Target, a YceI family protein from a Xanthomonadales bacterium (the chain may be one domain of it): MGNRHWQILAGSVLALALTGTATAADHRVSEEDSTLAFSGKVDGEAFDGQFHRFYGQIRFDADDLAKTHFAIDIETGSVDTDSSERDEALATPEWFNSALFPAARFEAEGARVDGDGYRSDGQLTIRGRPRPVSLHYALSEDGSRLRGSARLNRIDWGLGGDDWADDEMVAHAVEVRVDVQLR
Starting binder, a 65-residue minibinder: MFISIEFENKGLKFIFFINIDDGTEFYYIENDGDYTDEELEEIAEEMEEEFEEYKEEELEELEEQ

Modelled complex:
Amino acid sequence: MGNRHWQILAGSVLALALTGTATAADHRVSEEDSTLAFSGKVDGEAFDGQFHRFYGQIRFDADDLAKTHFAIDIETGSVDTDSSERDEALATPEWFNSALFPAARFEAEGARVDGDGYRSDGQLTIRGRPRPVSLHYALSEDGSRLRGSARLNRIDWGLGGDDWADDEMVAHAVEVRVDVQLR
Amino acid sequence: MFISIEFENKGLKFIFFINIDDGTEFYYIENDGDYTDEELEEIAEEMEEEFEEYKEEELEELEEQ
């Protein structure tokens, strides 16, 4: 009775119970009950945006931070800044170029303690260009949610092209915020 | 649920994604600085064709199992 491995799993369950700590698990993440948001500035006024479609996996290992892992893919065409004109501009070649680069991707290996939370140094690829990005984050008390932030300089990816290269109209700084359900 | 398949071609890393629940497909491309966007467009079109052929072959293998 292989599927009733409760007796074998009693040995395995005893091993899980005897570890006495939460074991690391690969968590699936997606837009369901989760947000991937950002803020920028246009003409000195802040605006917010989010991506409605993103997917991936997070492993967080509190007992061995070196085993922590992020792999998140973001559909760039799912951007929503509550302005159809801005959203259309963001998809163009000067910005995300979503026709050619439909996915952005964040990858990171390892974590370290950073204040009351953690930091993972990784790589964010936008427009096919990988650039270093640090994610600062914490988990909820029950470990079911991860909340984090990153600060980006959009010019590192060429976002805005030549026409928007200076920061007079569109600021270089972009604040990213994530609040994800770990499944 | 996504299936992802990684390819390397012409020094570029591609990952193709299929959402098996709704059939949505998209890809990720990483350009280590060697190609212009115009060159990448041509390569990406070729890779999309290769990916379609790969999917048909994989589906046939799964049906035979």
């Amino acid at each position: 009775m292989g599927n009733r491995h409760w007796q074998i799993l009693a040995g395995s369950v005893l091993a899980l119970a005897l570890t006495g700590t939460a074991t690391a698990a690969d968590h699936r993440v997606s837009e369901e009950d989760s947000t991937l948001a950002f803020s920028g500035k246009v003409d000195g006024e802040a605006f917010d945006g989010q991506f409605h479609r993103f997917y991936g996996q997070i492993r967080f290992d509190a007992d061995d931070l070196a085993k922590t892992h992020f792999a998140i893919d973001i559909e760039t065409g799912s951007v929503d800044t509550d302005s159809s004109e801005r959203d259309e501009a963001l998809a163009t070649p000067e910005w995300f170029n979503s026709a050619l680069f439909p996915a952005a991707r964040f990858e990171a290996e390892g974590a370290r303690v950073d204040g009351d939370g953690y930091r993972s140094d990784g790589q964010l690829t936008i427009r096919g260009r990988p650039r270093p990005v640090s994610l600062h984050y914490a988990l909820s008390e029950d470990g079911s949610r991860l909340r984090g932030s990153a600060r980006l300089n959009r010019i590192d990816w060429g976002l805005g092209g030549d026409d928007w290269a200076d920061d007079e109209m569109v600021a270089h700084a972009v604040e990213v915020r994530v609040d994800v359900q770990l499944r | 649920m996504f299936i992802s398949i990684e390819f390397e071609n012409k020094g570029l890393k591609f990952i193709f994604f299929i959402n098996i629940d709704d059939g949505t497909e998209f890809y990720y491309i990483e350009n280590d600085g060697d190609y212009t966007d115009e060159e990448l467009e041509e390569i990406a079109e070729e890779m999309e064709e290769e990916f379609e052929e790969y999917k048909e072959e994989e589906l046939e293998e799964l049906e035979e199992q």

Every structure and every ranking described here was computed; nothing was measured at the bench.

The starting binder paired a three-stranded sheet with a helix. Strand 3 lay along the target's Ala103, with Phe26, Tyr27 and Tyr28 side by side. Phe26 packed on the target's Tyr55, Glu75 and Ala103, and Tyr28 reached Arg105 and Thr125. On the helix, Asp37 and Leu40 met the target's loop at Leu100 and Phe101, and Asp37 also formed a salt bridge with Arg127. Phe2 rested on Tyr55 and Phe17 on Asp73. The site was therefore mixed: a greasy loop beside strands carrying both acidic and basic residues. Each candidate below was built on the current lead, which at first was this design.

## Candidate 1: Phe17Arg + Ile18Leu + Phe26Gln + Tyr27Pro

In the lead, Phe17 packed on Asp73, while Ile18 had no steady contact. Phe26 covered Tyr55, Glu75 and Ala103. Tyr27 packed on Pro102, its side chain hydrogen-bonded to the backbone of Leu100, and its own backbone paired with Ala103.

This was a far poorer predicted binder, and the lead stood. The binder could not be placed with confidence, so no new contacts could be read. Pro27 probably hurt, since proline is poorly suited to strand pairing and has no hydroxyl to replace tyrosine's.

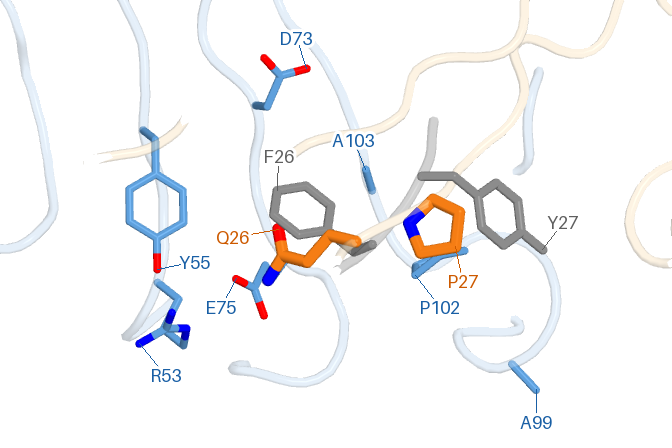
Phe26Gln and Tyr27Pro, with old side chains in gray, new ones in orange and the target's Arg53, Tyr55, Asp73, Glu75, Ala99, Pro102 and Ala103 in blue. The close-ups each come from a single predicted structure, whose polar contacts are dashed; the description keeps to bonds found in a majority of the models.

## Candidate 2: Met1Tyr + Phe2Val + Tyr27Met + Tyr28Gln

Met1 only grazed the target's Arg28, and Phe2 packed on Tyr55. Tyr27 held the Leu100 backbone, Pro102 and Ala103. Tyr28 packed on Ala103, Arg105 and Thr125 and hydrogen-bonded to Thr125.

The swaps were predicted to weaken binding greatly, so none was kept. The pose shifted. Tyr1 still grazed Arg28 and Val2 still packed on Tyr55, but Met27 kept only a slight touch on Leu100. Gln28 turned to Phe101 and Ala103, with a side-chain hydrogen bond to Ala103's backbone. Phe17 gained Ala103, while Asp37 lost Phe101. Methionine cannot make tyrosine's side-chain hydrogen bond, which may be part of the loss.

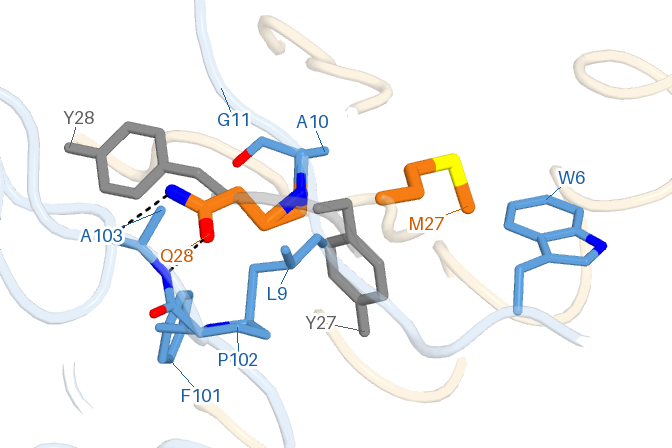
Tyr27Met and Tyr28Gln near the target's Trp6, Leu9, Ala10, Gly11, Phe101, Pro102 and Ala103, with the old binder laid onto the new pose.

## Candidate 3: Asp22Glu + Tyr28Asp + Glu30Arg + Asp37Asn

Asp22 formed a salt bridge with the target's Arg53. Tyr28 packed across Ala103, Arg105 and Thr125. Glu30 packed on Pro130 but sat close to Glu107, a like charge. Asp37 bridged to Arg127, hydrogen-bonded to Asn97 and packed on Leu100 and Phe101.

Predicted binding fell far below the lead's, which was left unchanged. No trustworthy pose emerged. One plausible cause is Asp28, a small charged residue where a broad ring had packed on Ala103.

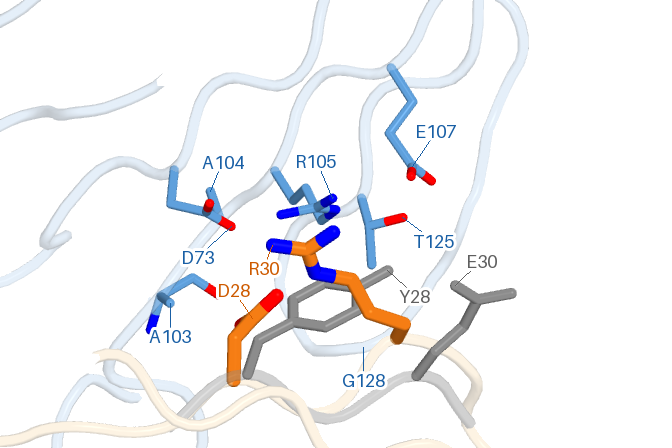
Tyr28Asp and Glu30Arg, laid onto the earlier pose beside the target's Asp73, Ala103, Ala104, Arg105, Glu107, Thr125 and Gly128.

## Candidate 4: Phe26Met + Asp37Trp

Phe26 packed on the target's Tyr55, Glu75 and Ala103. Asp37 contributed its salt bridge to Arg127, its hydrogen bond to Asn97 and its packing on the Leu100–Phe101 loop.

The pair made a far poorer predicted binder and was dropped. Its placement was too uncertain to show new contacts. Tryptophan has no charge to offer Arg127, a likely cost, though Phe26Met changed at the same time.

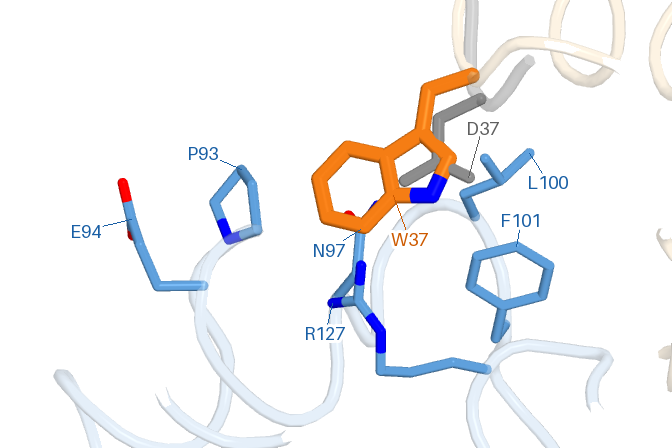
Asp37Trp, laid onto the earlier pose near the target's Pro93, Glu94, Asn97, Leu100, Phe101 and Arg127.

## Candidate 5: Phe17His + Asp22Glu + Phe26Lys + Tyr28His

Phe17 packed on Asp73, and Asp22 bridged to Arg53. Phe26 lay on Tyr55, Glu75 and Ala103. Tyr28 packed on Ala103, Arg105 and Thr125, with a hydrogen bond to Thr125.

Again the lead was kept, because this candidate was predicted to bind far more weakly. The model settled on no reliable arrangement. Three aromatic residues had given way to more polar or smaller ones, which probably cost greasy contact along the sheet.

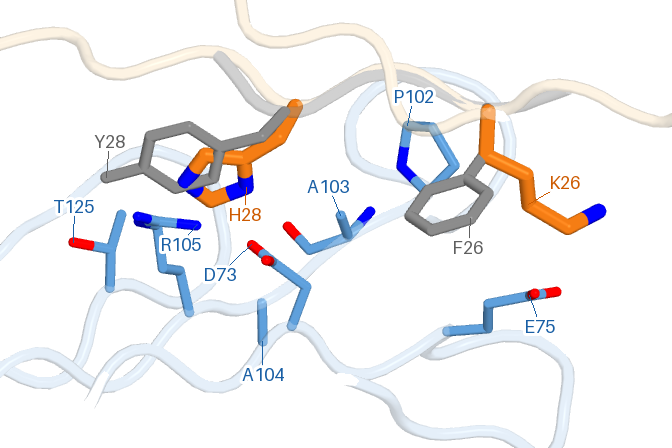
Phe26Lys and Tyr28His, laid onto the earlier pose beside the target's Asp73, Glu75, Pro102, Ala103, Ala104, Arg105 and Thr125.

## Candidate 6: Phe2Tyr + Phe17Leu + Thr24Ile + Leu40Tyr

Phe2 packed on the target's Tyr55 and Phe17 on Asp73. Thr24 made only slight contact with Arg53 and Glu75. Leu40 packed on Leu100 and Phe101.

It proved a far poorer predicted binder, and no swap was carried forward. The new contacts could not be assigned. Tyr40 is bulkier than leucine and may have crowded the loop, but the other three swaps cannot be excluded.

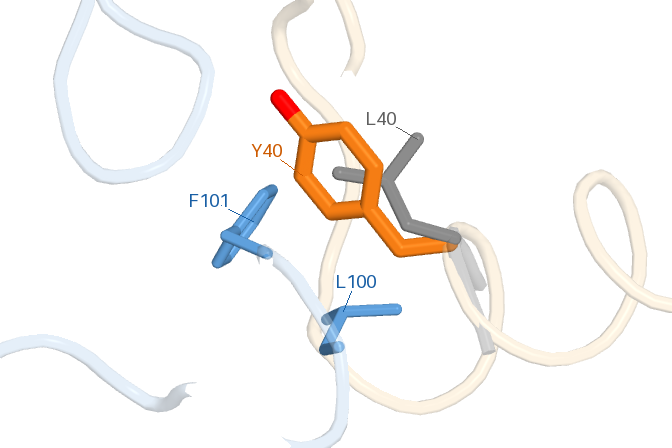
Leu40Tyr, laid onto the earlier pose against the target's Leu100 and Phe101.

## Candidate 7: Asn9Tyr + Leu40Ile

Asn9 had no steady contact with the target. Leu40 packed on Leu100 and Phe101 from the helix.

Binding was predicted to weaken by a large margin, leaving the lead in place. No dependable pose was found. Isoleucine is as greasy as leucine and much the same size, so the contacts do not explain so large a drop.

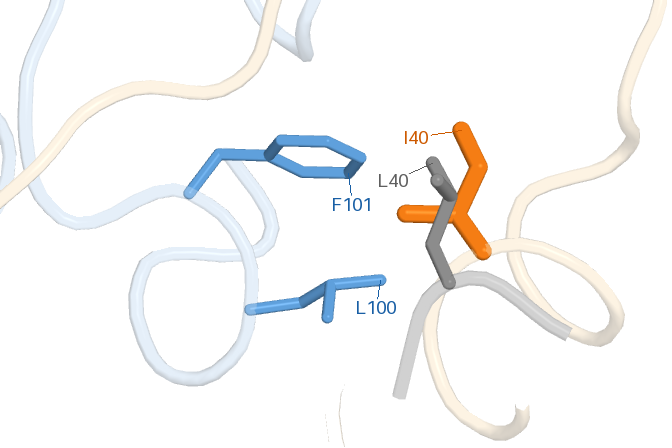
Leu40Ile beside the target's Leu100 and Phe101.

## Candidate 8: Lys13Asp + Asn31Met

Lys13 sat close to the target's Arg105, two positive charges together. Asn31 paired backbone to backbone with Gly128.

The current lead remained far ahead of this candidate in predicted binding. The binder's position was left unresolved. Asp13 should have suited Arg105 on charge alone, and Asn31's known contact came from its backbone, so the result has no clear explanation.

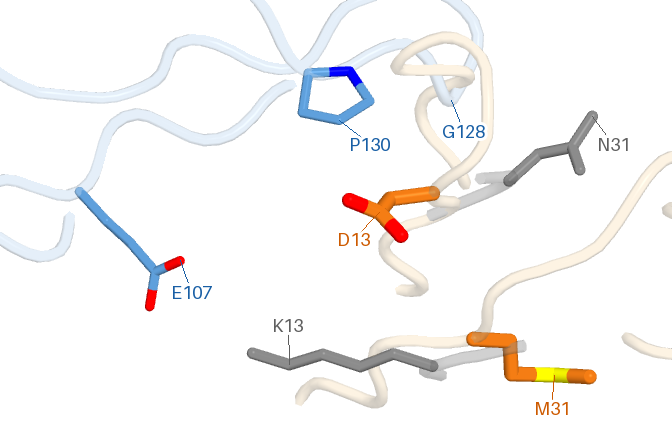
Lys13Asp and Asn31Met, laid onto the earlier pose near the target's Glu107, Gly128 and Pro130.

## Candidate 9: Phe2Tyr + Ile29Leu + Asn31Ser + Leu40Phe

Phe2 packed on Tyr55 and Ile29 on Phe101. Asn31 paired with Gly128 through its backbone, and Leu40 covered Leu100 and Phe101.

This too was a far poorer predicted binder, and its swaps were discarded. Here a shifted pose could be read. Tyr2 kept Tyr55, but Leu29 made only light contacts around Phe101, and Ser31 merely brushed Gly128 and Pro130. Phe40 packed on Phe101 and Gly128, not Leu100. Elsewhere Tyr28 gained Ala104, Tyr35 gained a backbone hydrogen bond to Arg129, and Asp37 gained a salt bridge with Arg129. In exchange, Phe26 lost Tyr55, Glu30 lost Pro130 and Asp37 lost Leu100. The new polar contacts apparently did not repay the lost packing and strand pairing.

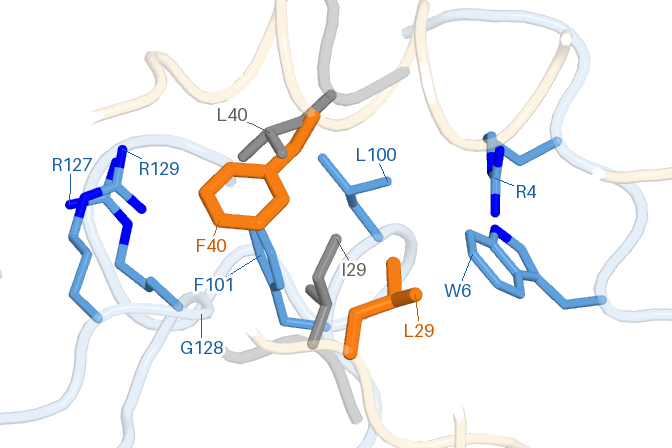
Ile29Leu and Leu40Phe near the target's Arg4, Trp6, Leu100, Phe101, Arg127, Gly128 and Arg129, with the old binder laid onto the new pose.

## Candidate 10: Phe2His + Tyr27Phe

Phe2 packed on the target's Tyr55. Tyr27 packed on Pro102, hydrogen-bonded to Leu100's backbone through its side chain and paired with Ala103 through its own backbone.

The two swaps were predicted to weaken binding greatly, and the lead did not change. No pose could be trusted. Phe27 keeps the ring but lacks the hydroxyl, so losing the bond to Leu100 is a reasonable suspect, alongside the change at Phe2.

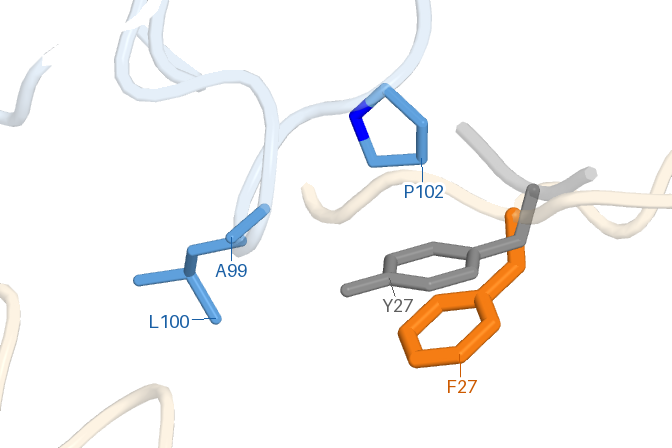
Tyr27Phe beside the target's Ala99, Leu100 and Pro102.

## Candidate 11: Phe2Ser + Asn19Asp

Phe2 packed on Tyr55, while Asn19 only just met the target's Arg53.

A far poorer predicted binder resulted, and both swaps were set aside. Its contacts could not be defined. Serine is small and polar, so it probably gave up the ring's packing on Tyr55.

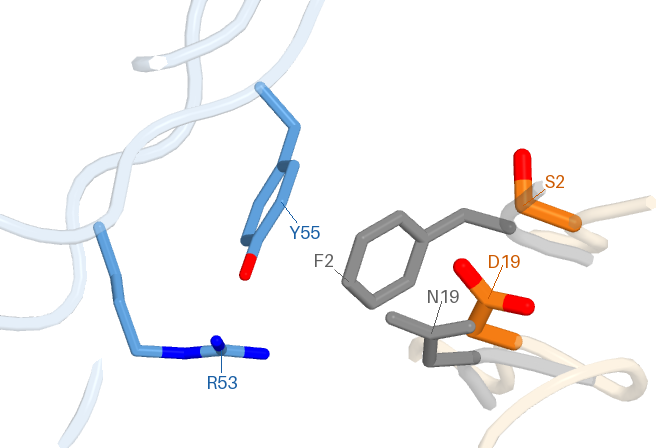
Phe2Ser and Asn19Asp, laid onto the earlier pose near the target's Arg53 and Tyr55.

## Candidate 12: Phe17Tyr + Tyr28Phe

Phe17 packed on Asp73. Tyr28 packed on Ala103, Arg105 and Thr125 and hydrogen-bonded to Thr125.

This was a far better predicted binder, and both swaps were carried forward in the new lead. In a shifted pose, Tyr17 still packed on Asp73 and added hydrogen bonds to Asp73 and Arg105. Phe28 gave up the bond to Thr125 but kept its packing and extended it to Ala104. Ile15 lost its packing on Arg105. A fully greasy ring may suit the alanines beside position 28, though the two swaps were not tested apart.

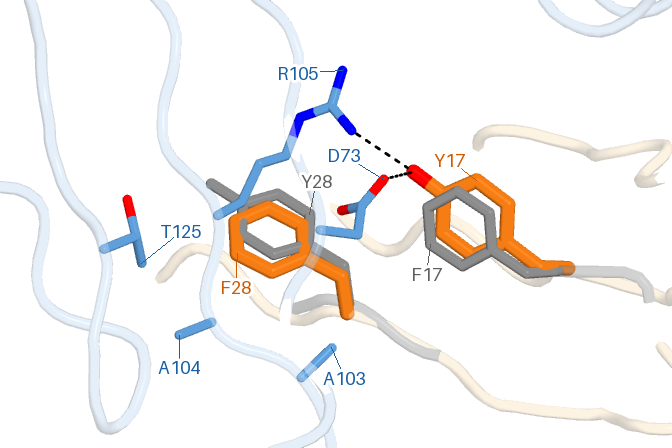
Phe17Tyr and Tyr28Phe near the target's Asp73, Ala103, Ala104, Arg105 and Thr125, with the old binder laid onto the new pose.

## Candidate 13: Ile15His + Phe26Ile + Ile29Leu + Glu41Phe

In the new lead, Ile15 made slight contact with Arg105, and Phe26 packed on Tyr55, Asp73 and Ala103. Ile29 packed on Phe101 and Glu41 on Leu100.

The candidate was predicted to bind far more weakly than the lead, which stayed as it was. No credible placement was available. Ile26 is greasy but has no aromatic ring to lay on Tyr55, one possible reason among four changes.

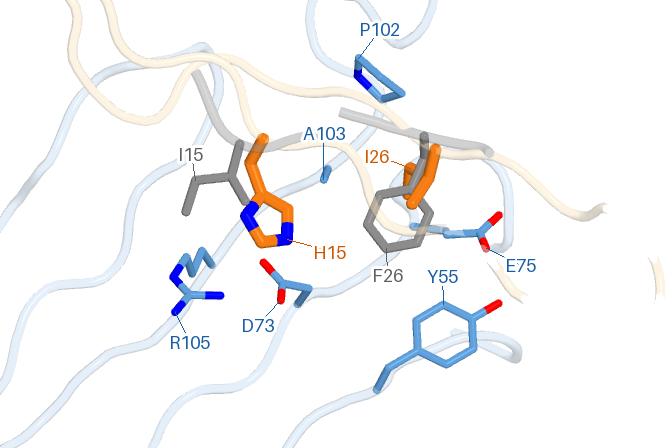
Ile15His and Phe26Ile, laid onto the earlier pose beside the target's Tyr55, Asp73, Glu75, Pro102, Ala103 and Arg105.

## Candidate 14: Ser4Pro + Lys13Arg + Tyr17Phe + Glu30Gln

Ser4 had no steady contact, and Lys13 only skimmed the target's Glu107. Tyr17 packed on Asp73 and hydrogen-bonded to Asp73 and Arg105. Glu30 packed on Thr125 and Pro130, with its charge close to that of Glu107.

Here was a better predicted binder, and all four swaps entered the new lead, returning position 17 to Phe. Pro4 lightly touched Ala10 and Val13. Arg13 formed a salt bridge with Glu107 despite sitting near Arg105. Phe17 kept only the packing on Asp73, and Gln30 held Thr125 and Pro130. The pose shifted, with Glu6 pairing with and packing on Leu9 and Phe7 packing on Ile8. Better charge matching around Glu107 probably helped, but no single swap was isolated.

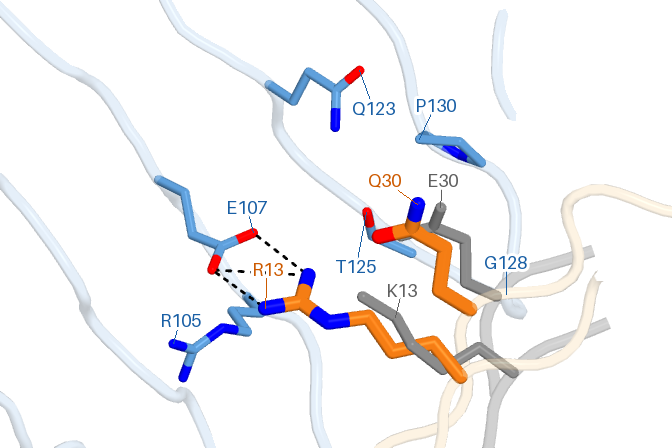
Lys13Arg and Glu30Gln near the target's Arg105, Glu107, Gln123, Thr125, Gly128 and Pro130.

## Candidate 15: Glu41Arg + Tyr54Glu

Both residues were on the helix. Glu41 packed on Leu100, and Tyr54 packed on Ile8.

Predicted binding was essentially level with the lead's, so the lead was retained. Arg41 only lightly touched Leu100, while Glu54 still packed on Ile8. These positions may tolerate change because each made just one modest contact.

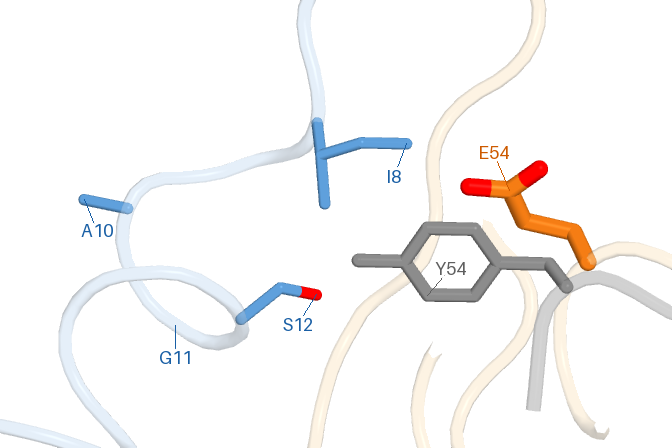
Tyr54Glu beside the target's Ile8, Ala10, Gly11 and Ser12.

## Candidate 16: Glu8Asp + Phe17Trp + Asn31Lys + Asp37Glu

Glu8 paired with Gln7 through its backbone and packed on Leu9. Phe17 packed on Asp73, and Asn31's backbone paired with Gly128. Asp37 bridged to Arg127 and packed on Leu100 and Phe101.

The set gave a far poorer predicted binder, and the lead survived intact. The model offered no secure pose. Glu37 keeps the negative charge but is longer, which may have disturbed the fit at Arg127; the other swaps could equally be to blame.

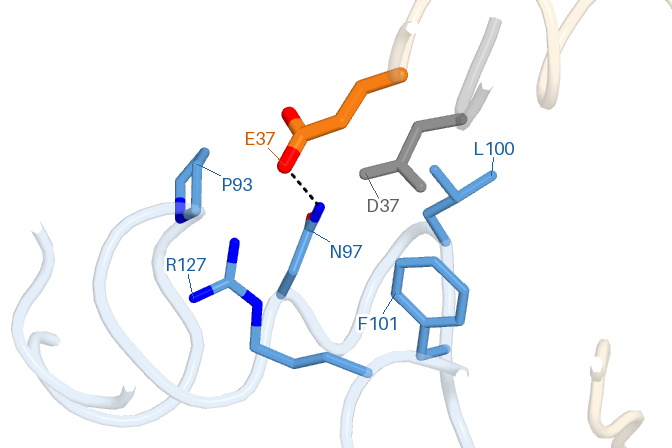
Asp37Glu near the target's Pro93, Asn97, Leu100, Phe101 and Arg127.

## The overall best

The best design was the lead from candidate 14. It differed from the start by Ser4Pro + Lys13Arg + Tyr28Phe + Glu30Gln and was a far better predicted binder, with a confidently predicted interface.

Final binder: MFIPIEFENKGLRFIFFINIDDGTEFYFIQNDGDYTDEELEEIAEEMEEEFEEYKEEELEELEEQ

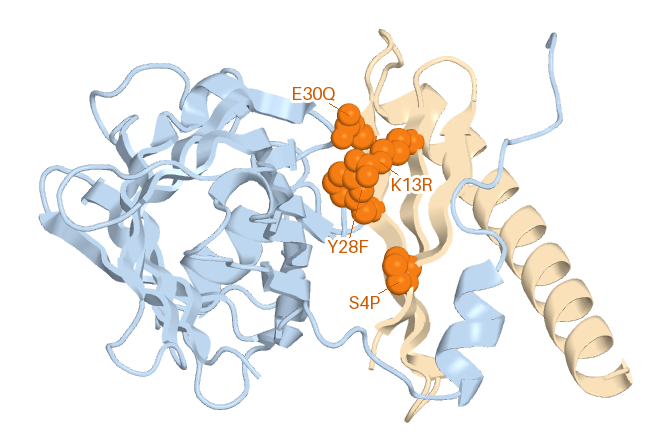
The whole final complex, with the target in pale blue, the binder in pale orange and the side chains that differ from the start as orange spheres.

## What this target wants from a binder

The predictions favor an aromatic strand 3 against the target's Tyr55, Ala103 and neighboring residues. Phe26 was never replaced without a large predicted loss, whether by Gln, Met, Lys or Ile. Tyr27 is best kept for its ring and its side-chain bond to Leu100; Pro, Met and Phe all appeared in failed sets. Phe suits position 28, where Gln, Asp and His did not prosper.

At position 17, Phe and Tyr both appeared in leads, so the hydroxyl seems optional. Arg, His, Leu and Trp there came only with large losses. Phe2 is also worth keeping, as is Ile29.

On the helix, the predictions favor Asp37 facing Arg127 and Leu40 on the Leu100–Phe101 loop. Asn, Trp and Glu at 37, and Tyr, Ile and Phe at 40, all belonged to poorer candidates. Positions 41 and 54 look more forgiving, at least for Arg and Glu respectively.

Around the target's Glu107, a positive Arg13 and a neutral Gln30 look preferable to a negative charge at position 30. What to avoid is polar or charged replacements within the aromatic strand, and proline where strands pair. Every candidate changed at least two residues, so these preferences are leads to test one swap at a time.